Q: The target is cytochrome c from Mesorhizobium soli: MFVLLAAAFPACILAAQERPNGQEEFRTYCASCHGISGRGNGIMAELLVKKPADLTVLAKNNGGRFPQDKVIATIDGRVEVAGHGAREMPVWGKIFRSDHEATNSAVSAEDRILALAYYIRSIQQR
The starting nanobody, numbered sequentially along its chain, is: QVQLQESGGGLVQAGGSLRLTCALSERILSFISMGWFRQPPGKEREFVASLFWPLNLTHYTDSVKGRFTISRDNAENTLYLQMNSLKTEDTAVYYCAASRKPAFVYAEQYDYWGQGTQVTVSS

The predicted pose of the binder on its target:
Amino acid sequence: MFVLLAAAFPACILAAQERPNGQEEFRTYCASCHGISGRGNGIMAELLVKKPADLTVLAKNNGGRFPQDKVIATIDGRVEVAGHGAREMPVWGKIFRSDHEATNSAVSAEDRILALAYYIRSIQQR
Amino acid sequence: QVQLQESGGGLVQAGGSLRLTCALSERILSFISMGWFRQPPGKEREFVASLFWPLNLTHYTDSVKGRFTISRDNAENTLYLQMNSLKTEDTAVYYCAASRKPAFVYAEQYDYWGQGTQVTVSS
């Protein structure tokens, strides 16, 4: 008597999840300046001429709407951001692209930037 | 495998100078943070200097500020620590360290370490 009642989910479900973790990427690359909570109080903040931005108030300071395209462009380094100074924030787009080429990673620089932007969106104050 | 090798340590009189060199087995441009730490006799390892390359940002522990300079030479794949006006309390084993991620004053932020070079400052 063979009981094959296991509804086998396809194995491909387990292999499909190659997404960067936005919280982990933030903790790794951003928190040293912006702080773990994103409030601009990281351990490197005292070395900077300008205090790192409080990333939890971006939506509040933009009429309640999270400025996603501007955040993506800022992380990428395509746009200088008032309040940061050009010399006060790394050009993460360039760094991540160089890392991607060097490591032959399946995760693109663009995916990492998006994951960061979504994480920053998730920590907005009401 | 990443390897870091310090050199340039030795015995020097107080007031003298030494230049420590850290040779890397990989391109130095692969590391966005580099640092120097030291372990005085009978004490725990302590921070000396750091270089955060993307912003060309350097930081020094207070006791060496104005006397020590961290720098790097990308073509030679080398990190330096220029130590001037040496004092007996600068006596320690000096270690270079590197990270592919932002790192600052905490040793646990650095993933790659050299073997150390002895600096002894006599009075």

A: Every structure and every effect on binding described here is a computed prediction, not a measurement.

Q: What does L57M/K101N do in the first trial?

A: It is predicted to bind far worse. In the parent, the binder's Leu57 in CDR2 rests on target Leu47, and its Lys101 in CDR3 lies against target Thr28 and Tyr29. Methionine is more flexible than leucine, and asparagine lacks lysine's long carbon stem, so either could loosen the fit. The variant has no reliable pose to check this against, and the parent stays.

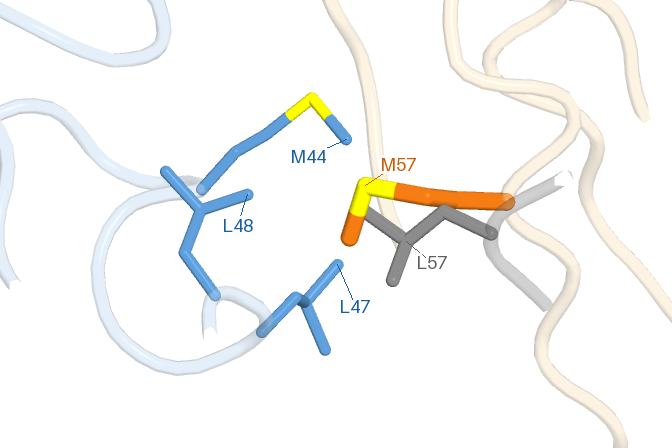
L57M near target Met44, Leu47 and Leu48, with the old side chain in gray, the new one in orange and target residues in blue. Each close-up shows one of several predicted models, with close polar atoms joined by dashes; the text counts only contacts that most of the models share.

Q: How about F104M/Y106M, both in CDR3?

A: Predicted binding is about the same, so the parent is kept. The binder's Met104 covers target Ile43, Met44 and Leu47 just as Phe104 does, suggesting that this greasy patch can accept a nonaromatic partner. Met106 gives up tyrosine's contact with target Ile43, while binder Leu57 picks up target Leu48.

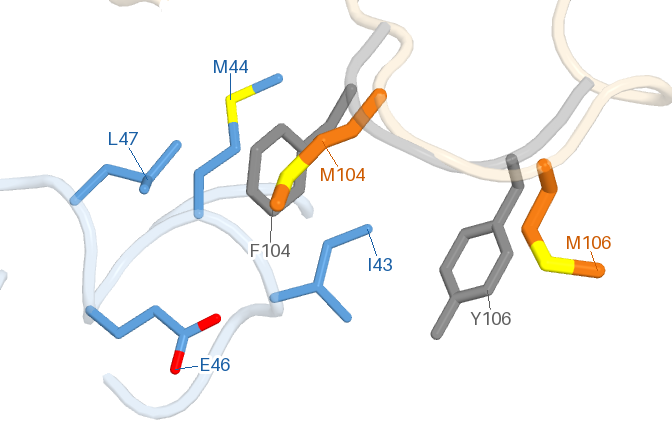
F104M/Y106M with target Ile43, Met44, Glu46 and Leu47.

Q: And I32Y/P102L?

A: This pair is predicted to bind much worse and is dropped. The parent sets Ile32 of CDR1 against target Trp92, and Pro102 of CDR3 against target Tyr29. Both replacements are larger and may crowd those aromatic rings, though the variant's placement is too uncertain to tell.

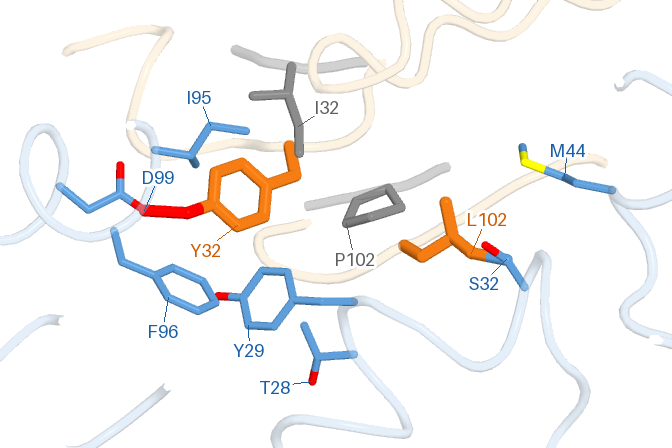
I32Y/P102L amid target residues including Tyr29, Ile95 and Phe96.

Q: What comes of P54W/L55F in CDR2?

A: The variant is predicted to bind far worse, and the parent stands. The binder's Pro54 normally meets target Pro90 and Ile95, while Leu55 lies along the target loop of Glu88, Met89 and Pro90. No trustworthy pose emerges. The new rings may be too bulky, or the CDR may need proline's rigidity.

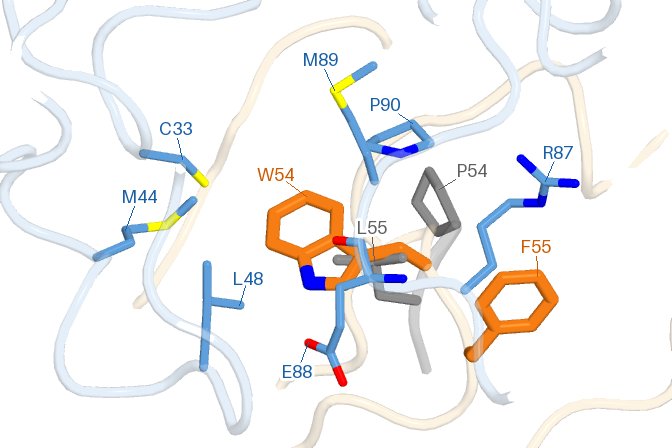
P54W/L55F beside target residues including Glu88, Met89 and Pro90.

Q: What about F52V/L57V, in the same loop?

A: These edits are also predicted to bind far worse and are set aside. In the parent, Phe52 spans target Met44 and Pro90, and Leu57 reaches target Leu47. Valine is hydrophobic but may be too short for these jobs; the model cannot settle on a complex.

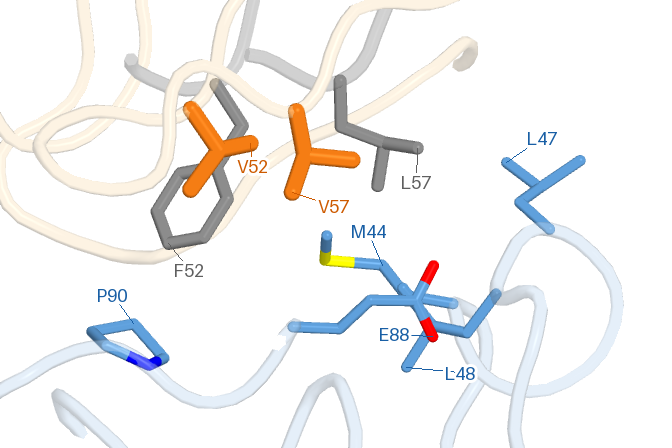
F52V/L57V with target Met44, Leu47, Leu48, Glu88 and Pro90.

Q: How does W53V/Q109D fare?

A: It is predicted to bind better and becomes the parent. Binder position 53 in CDR2 has no stable target contact as tryptophan or valine. In CDR3, Gln109 only grazes target Ile43, and Asp109 makes no lasting contact. Elsewhere, binder Ile32 gains target Ile95. The edited residues' own contacts don't explain the improvement, which may be indirect.

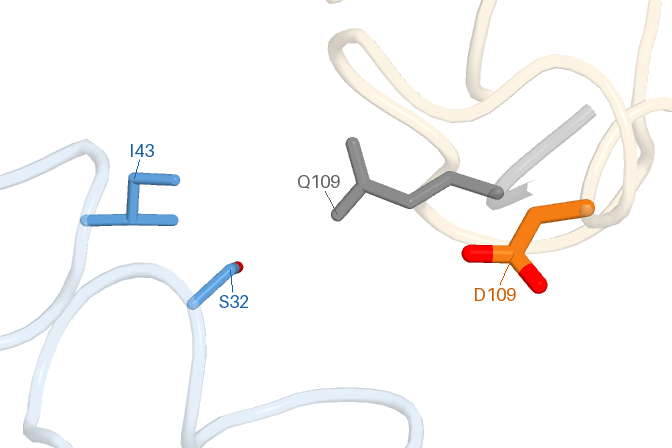
Q109D near target Ser32 and Ile43.

Q: What happens with I28T/P102V?

A: The new variant is predicted to bind better, and both edits are carried forward. In CDR1, the binder's Ile28 has no settled contact, whereas its Thr28 brushes target Ser98 and Ala102. Val102 in CDR3 takes over proline's place against target Tyr29. Binder Ser30 gains a hydrogen bond to target Ser98, and binder Ile32 makes contacts with target Tyr29 and Trp92 that the parent lacks. CDR1 seems to sit more snugly, though neither edit can be credited alone.

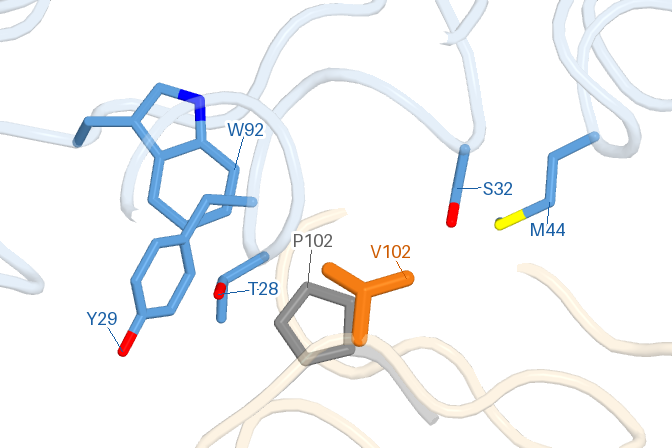
P102V with target Thr28, Tyr29, Ser32, Met44 and Trp92.

Q: And L57Y/K101G?

A: That combination is predicted to bind far worse, so the parent stays. The binder's Leu57 lightly touches target Met44, Leu47 and Leu48; Tyr57 presses on both leucines and hydrogen-bonds to target Glu88. Binder Val102 also adds a backbone hydrogen bond with target Thr28 and contacts with target Ser32 and Met44.

Against that, Gly101 only skims target Thr28 and Tyr29, where lysine lies firmly on the threonine. The binder also loses Ser30's bond to target Ser98 and Leu55's contact with target Met89. These losses, or glycine's flexibility, may outweigh the gains.

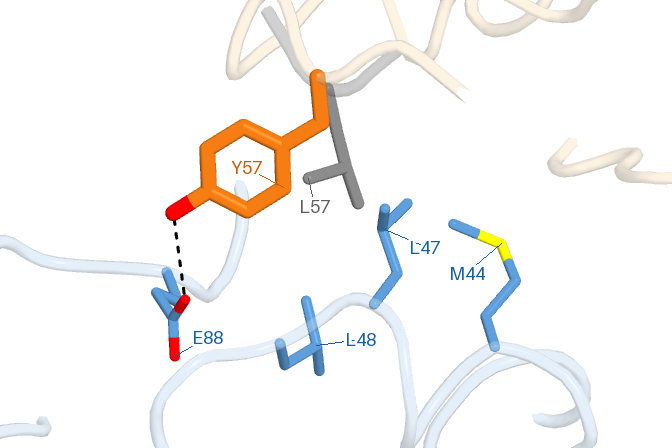
L57Y with target Met44, Leu47, Leu48 and Glu88.

Q: What is the result of S30A/L55I?

A: This one is predicted to bind better and takes over as the parent. In CDR1, Ala30 gives up serine's hydrogen bond to target Ser98 and just brushes that residue and Ile95. In CDR2, Ile55 keeps leucine's contacts with target Glu88 and Pro90 but not Met89. The contacts don't account for the gain, but the serine bond appears dispensable, perhaps because water competes for such bonds.

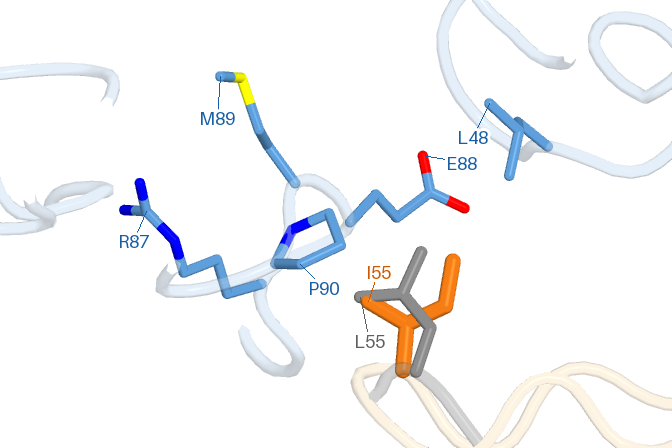
L55I beside target Leu48, Arg87, Glu88, Met89 and Pro90.

Q: How does L57F/R100Y compare?

A: It is predicted to bind much worse and is not kept. The parent's Arg100 in CDR3 forms a salt bridge with target Asp99, which uncharged tyrosine cannot replace. Phenylalanine also puts a rigid ring where binder Leu57 meets target Leu47. Either could be responsible, since the variant yields no dependable pose.

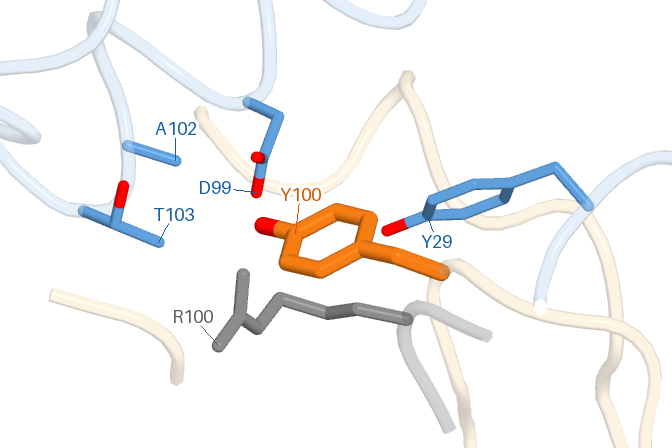
R100Y near target Tyr29, Asp99, Ala102 and Thr103.

Q: What about L29Y/P54K?

A: With these edits the nanobody is predicted to bind far worse, and the parent remains. Its Leu29 in CDR1 only grazes target Ala102 and Thr103, while its Pro54 sits on target Pro90 and Ile95. Lysine would bring a charge to that nonpolar spot, and tyrosine might disturb CDR1, but the variant cannot be placed with any certainty.

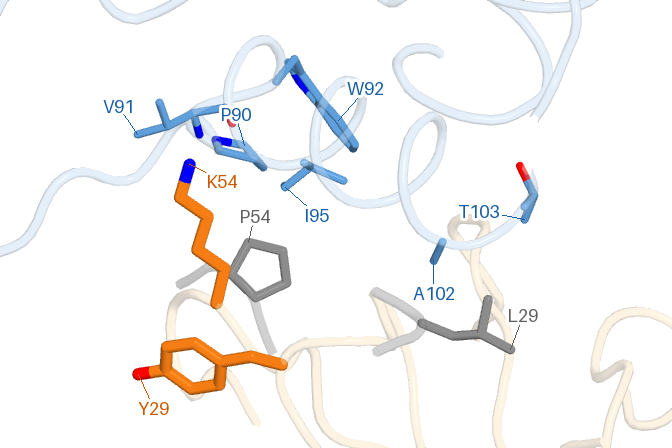
L29Y/P54K laid onto the parent's pose, with target residues including Pro90, Ile95, Ala102 and Thr103.

Q: And I32F/F104W?

A: The pair is predicted to bind far worse and is discarded. The binder's Phe32 still meets target Tyr29, Trp92 and Ile95, and Trp104 still covers target Ile43, Met44 and Leu47. Binder Val102 gains target Thr28, but binder Phe52 loses target Trp92. The added bulk may distort the fit even though both edited positions keep their partners.

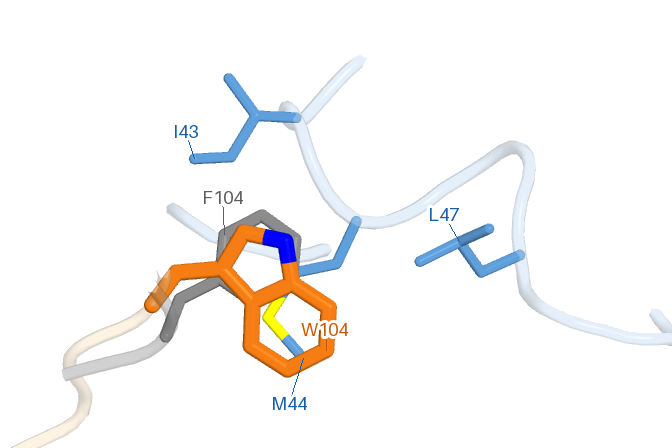
F104W against target Ile43, Met44 and Leu47.

Q: What does I32L/F52L give?

A: It gives a variant predicted to bind much worse, leaving the parent in place. The binder's Leu32 keeps isoleucine's partners, target Tyr29, Trp92 and Ile95. But where Phe52 bridges target Met44, Pro90 and Trp92, Leu52 reaches only Met44. The salt bridge from binder Arg100 to target Asp99 also disappears. Losing the ring is a plausible cause, although it isn't tested alone.

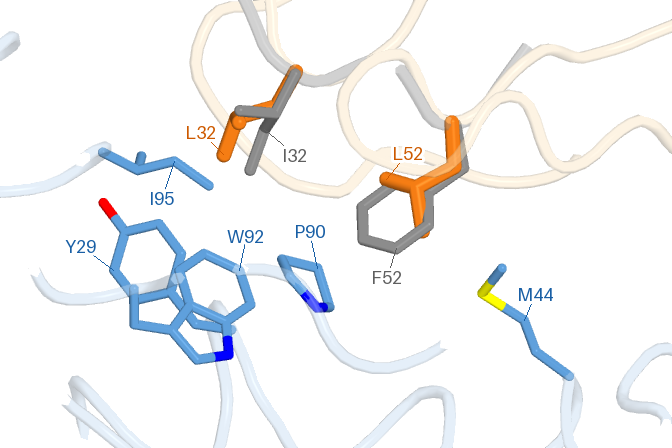
I32L/F52L with target Tyr29, Met44, Pro90, Trp92 and Ile95.

Q: How does T28S/F52Y turn out?

A: It too is predicted to bind far worse, and neither edit is retained. The binder's Ser28 loses threonine's light touch on target Ser98 and Ala102. Tyr52 keeps target Met44 and Pro90, trades Trp92 for Glu88, and hydrogen-bonds to that glutamate's backbone.

Binder Pro54 comes off target Pro90 and Ile95, and binder Ile32 shifts from target Tyr29 toward Pro90. Binder Lys101 and Val102 gain target Tyr29 and Ser32, respectively. Accommodating the hydroxyl may pull the interface out of its preferred arrangement.

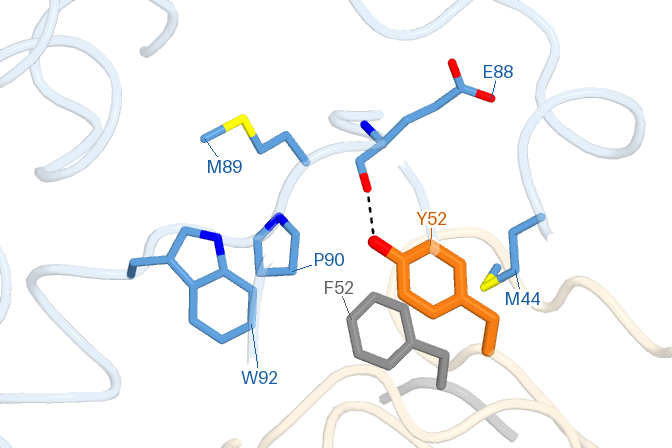
F52Y with target Met44, Glu88, Met89, Pro90 and Trp92.

Q: What follows from I32L/L57P?

A: This design is predicted to bind far worse, so the parent holds. Its Ile32 nestles among target Tyr29, Trp92 and Ile95, and its Leu57 lies on target Leu47. No credible pose is found for the variant. Proline could bend the CDR2 backbone, but Leu32 has now appeared in two poor variants and is also suspect.

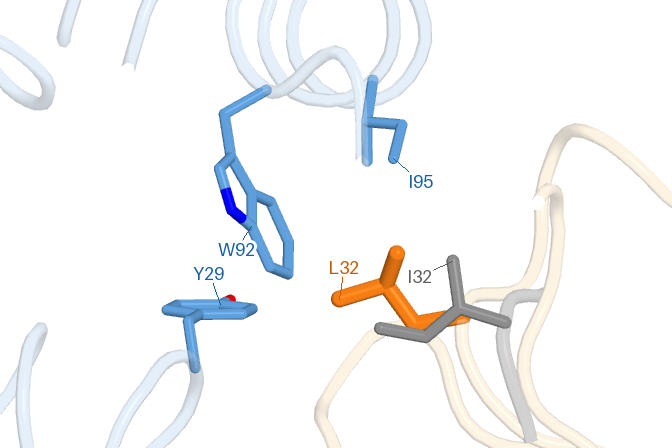
I32L with target Tyr29, Trp92 and Ile95.

Q: And F52M/F104V?

A: Together they are predicted to bind much worse and are left behind. The binder's Met52 preserves phenylalanine's contacts with target Met44, Pro90 and Trp92. Val104 keeps target Met44 but loses Ile43 and Leu47, while binder Leu57 gains Met44. Valine looks too short for this patch, and methionine may be a poor substitute for a flat ring at 52.

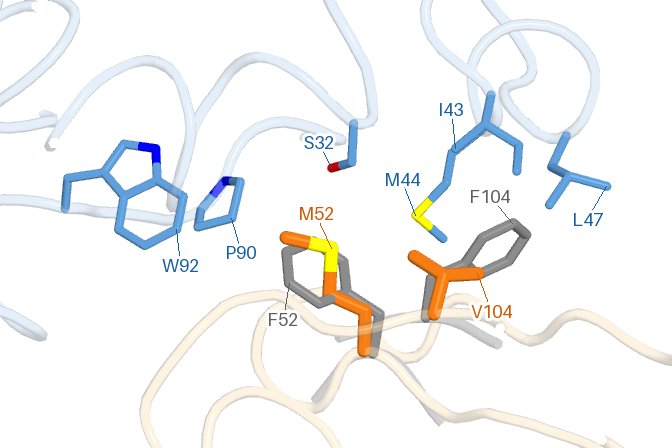
F52M/F104V with target Ser32, Ile43, Met44, Leu47, Pro90 and Trp92.

Q: What is the effect of K101R/Y106S?

A: The variant is predicted to bind worse, and the parent is unchanged. The binder's Arg101 lies on target Thr28 as lysine does, but Ser106 loses tyrosine's contact with target Ile43, and binder Ile32 loses target Trp92. Met106 also lost Ile43 without an overall penalty, so that loss may not be the whole explanation.

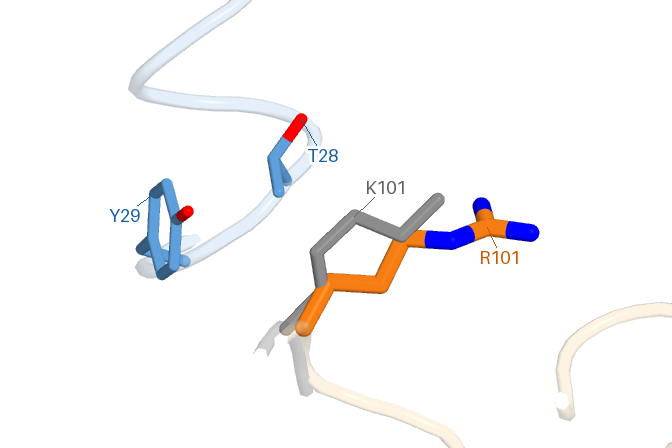
K101R beside target Thr28 and Tyr29.

Q: How about F52H/F104M?

A: It is predicted to bind far worse and is not adopted. The parent's Phe52 covers target Met44, Pro90 and Trp92, and its Phe104 covers target Ile43, Met44 and Leu47; the variant's pose is unresolved. Since Met104 was tolerated in an earlier variant, the likelier cause is histidine, a smaller, polar ring on a nonpolar surface.

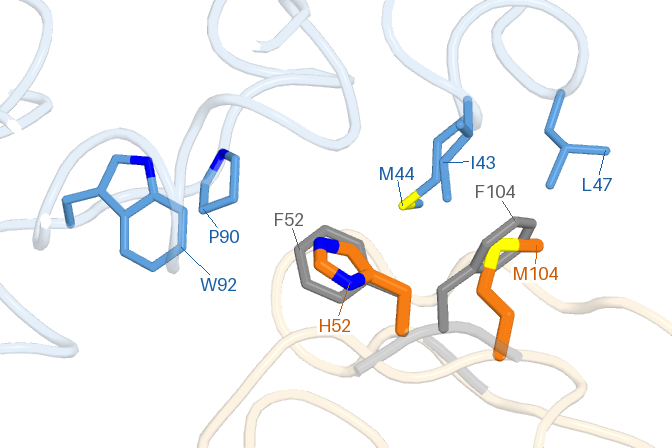
F52H/F104M with target Ile43, Met44, Leu47, Pro90 and Trp92.

Q: Which design is best overall?

A: The one carrying I28T/S30A/W53V/L55I/P102V/Q109D. It is predicted to bind far better than the starting nanobody, and its interface is modelled with confidence.

Its sequence is: QVQLQESGGGLVQAGGSLRLTCALSERTLAFISMGWFRQPPGKEREFVASLFVPINLTHYTDSVKGRFTISRDNAENTLYLQMNSLKTEDTAVYYCAASRKVAFVYAEDYDYWGQGTQVTVSS

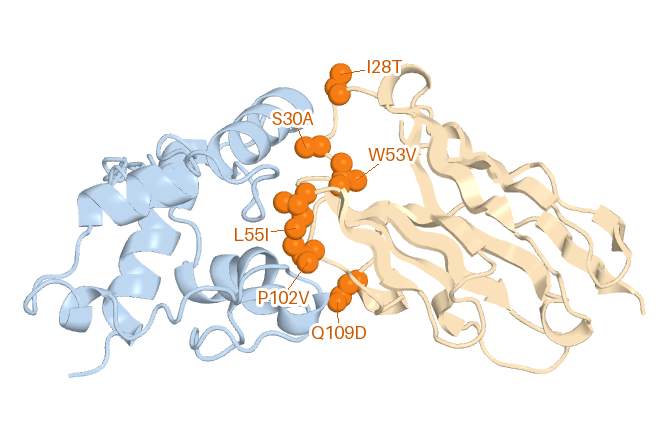
The final complex, with the target in pale blue, the binder in pale orange and side chains that differ from the start as orange spheres.

Q: What does this target want from a binder?

A: The predictions favor closely fitted hydrophobic side chains. Binder Ile32 fits among target Tyr29, Trp92 and Ile95, and Phe52 bridges target Met44, Pro90 and Trp92. Every variant replacing either fares far worse, though always with a second edit present. Binder position 104 seems to need phenylalanine or methionine to span target Ile43, Met44 and Leu47.

Around these, the favored binder has compact Pro54 on target Pro90 and Ile95, branched Ile55 on target Glu88 and Pro90, and Val102 on target Tyr29. Its Leu57 and His59 flank target Leu47, and its Tyr106, apparently less critical, meets target Ile43. The binder's Arg100 supplies a positive charge for target Asp99, and its Lys101 lays a long side chain on target Thr28.

The predictions argue against extra bulk at binder positions 32, 54 and 55, much shorter side chains at 52, 101 and 104, and polar groups at 52. They also discourage trading established packing for new hydrogen bonds. The gains come with small residues at the periphery and modest changes of shape at 55 and 102, while the central side chains stay in place.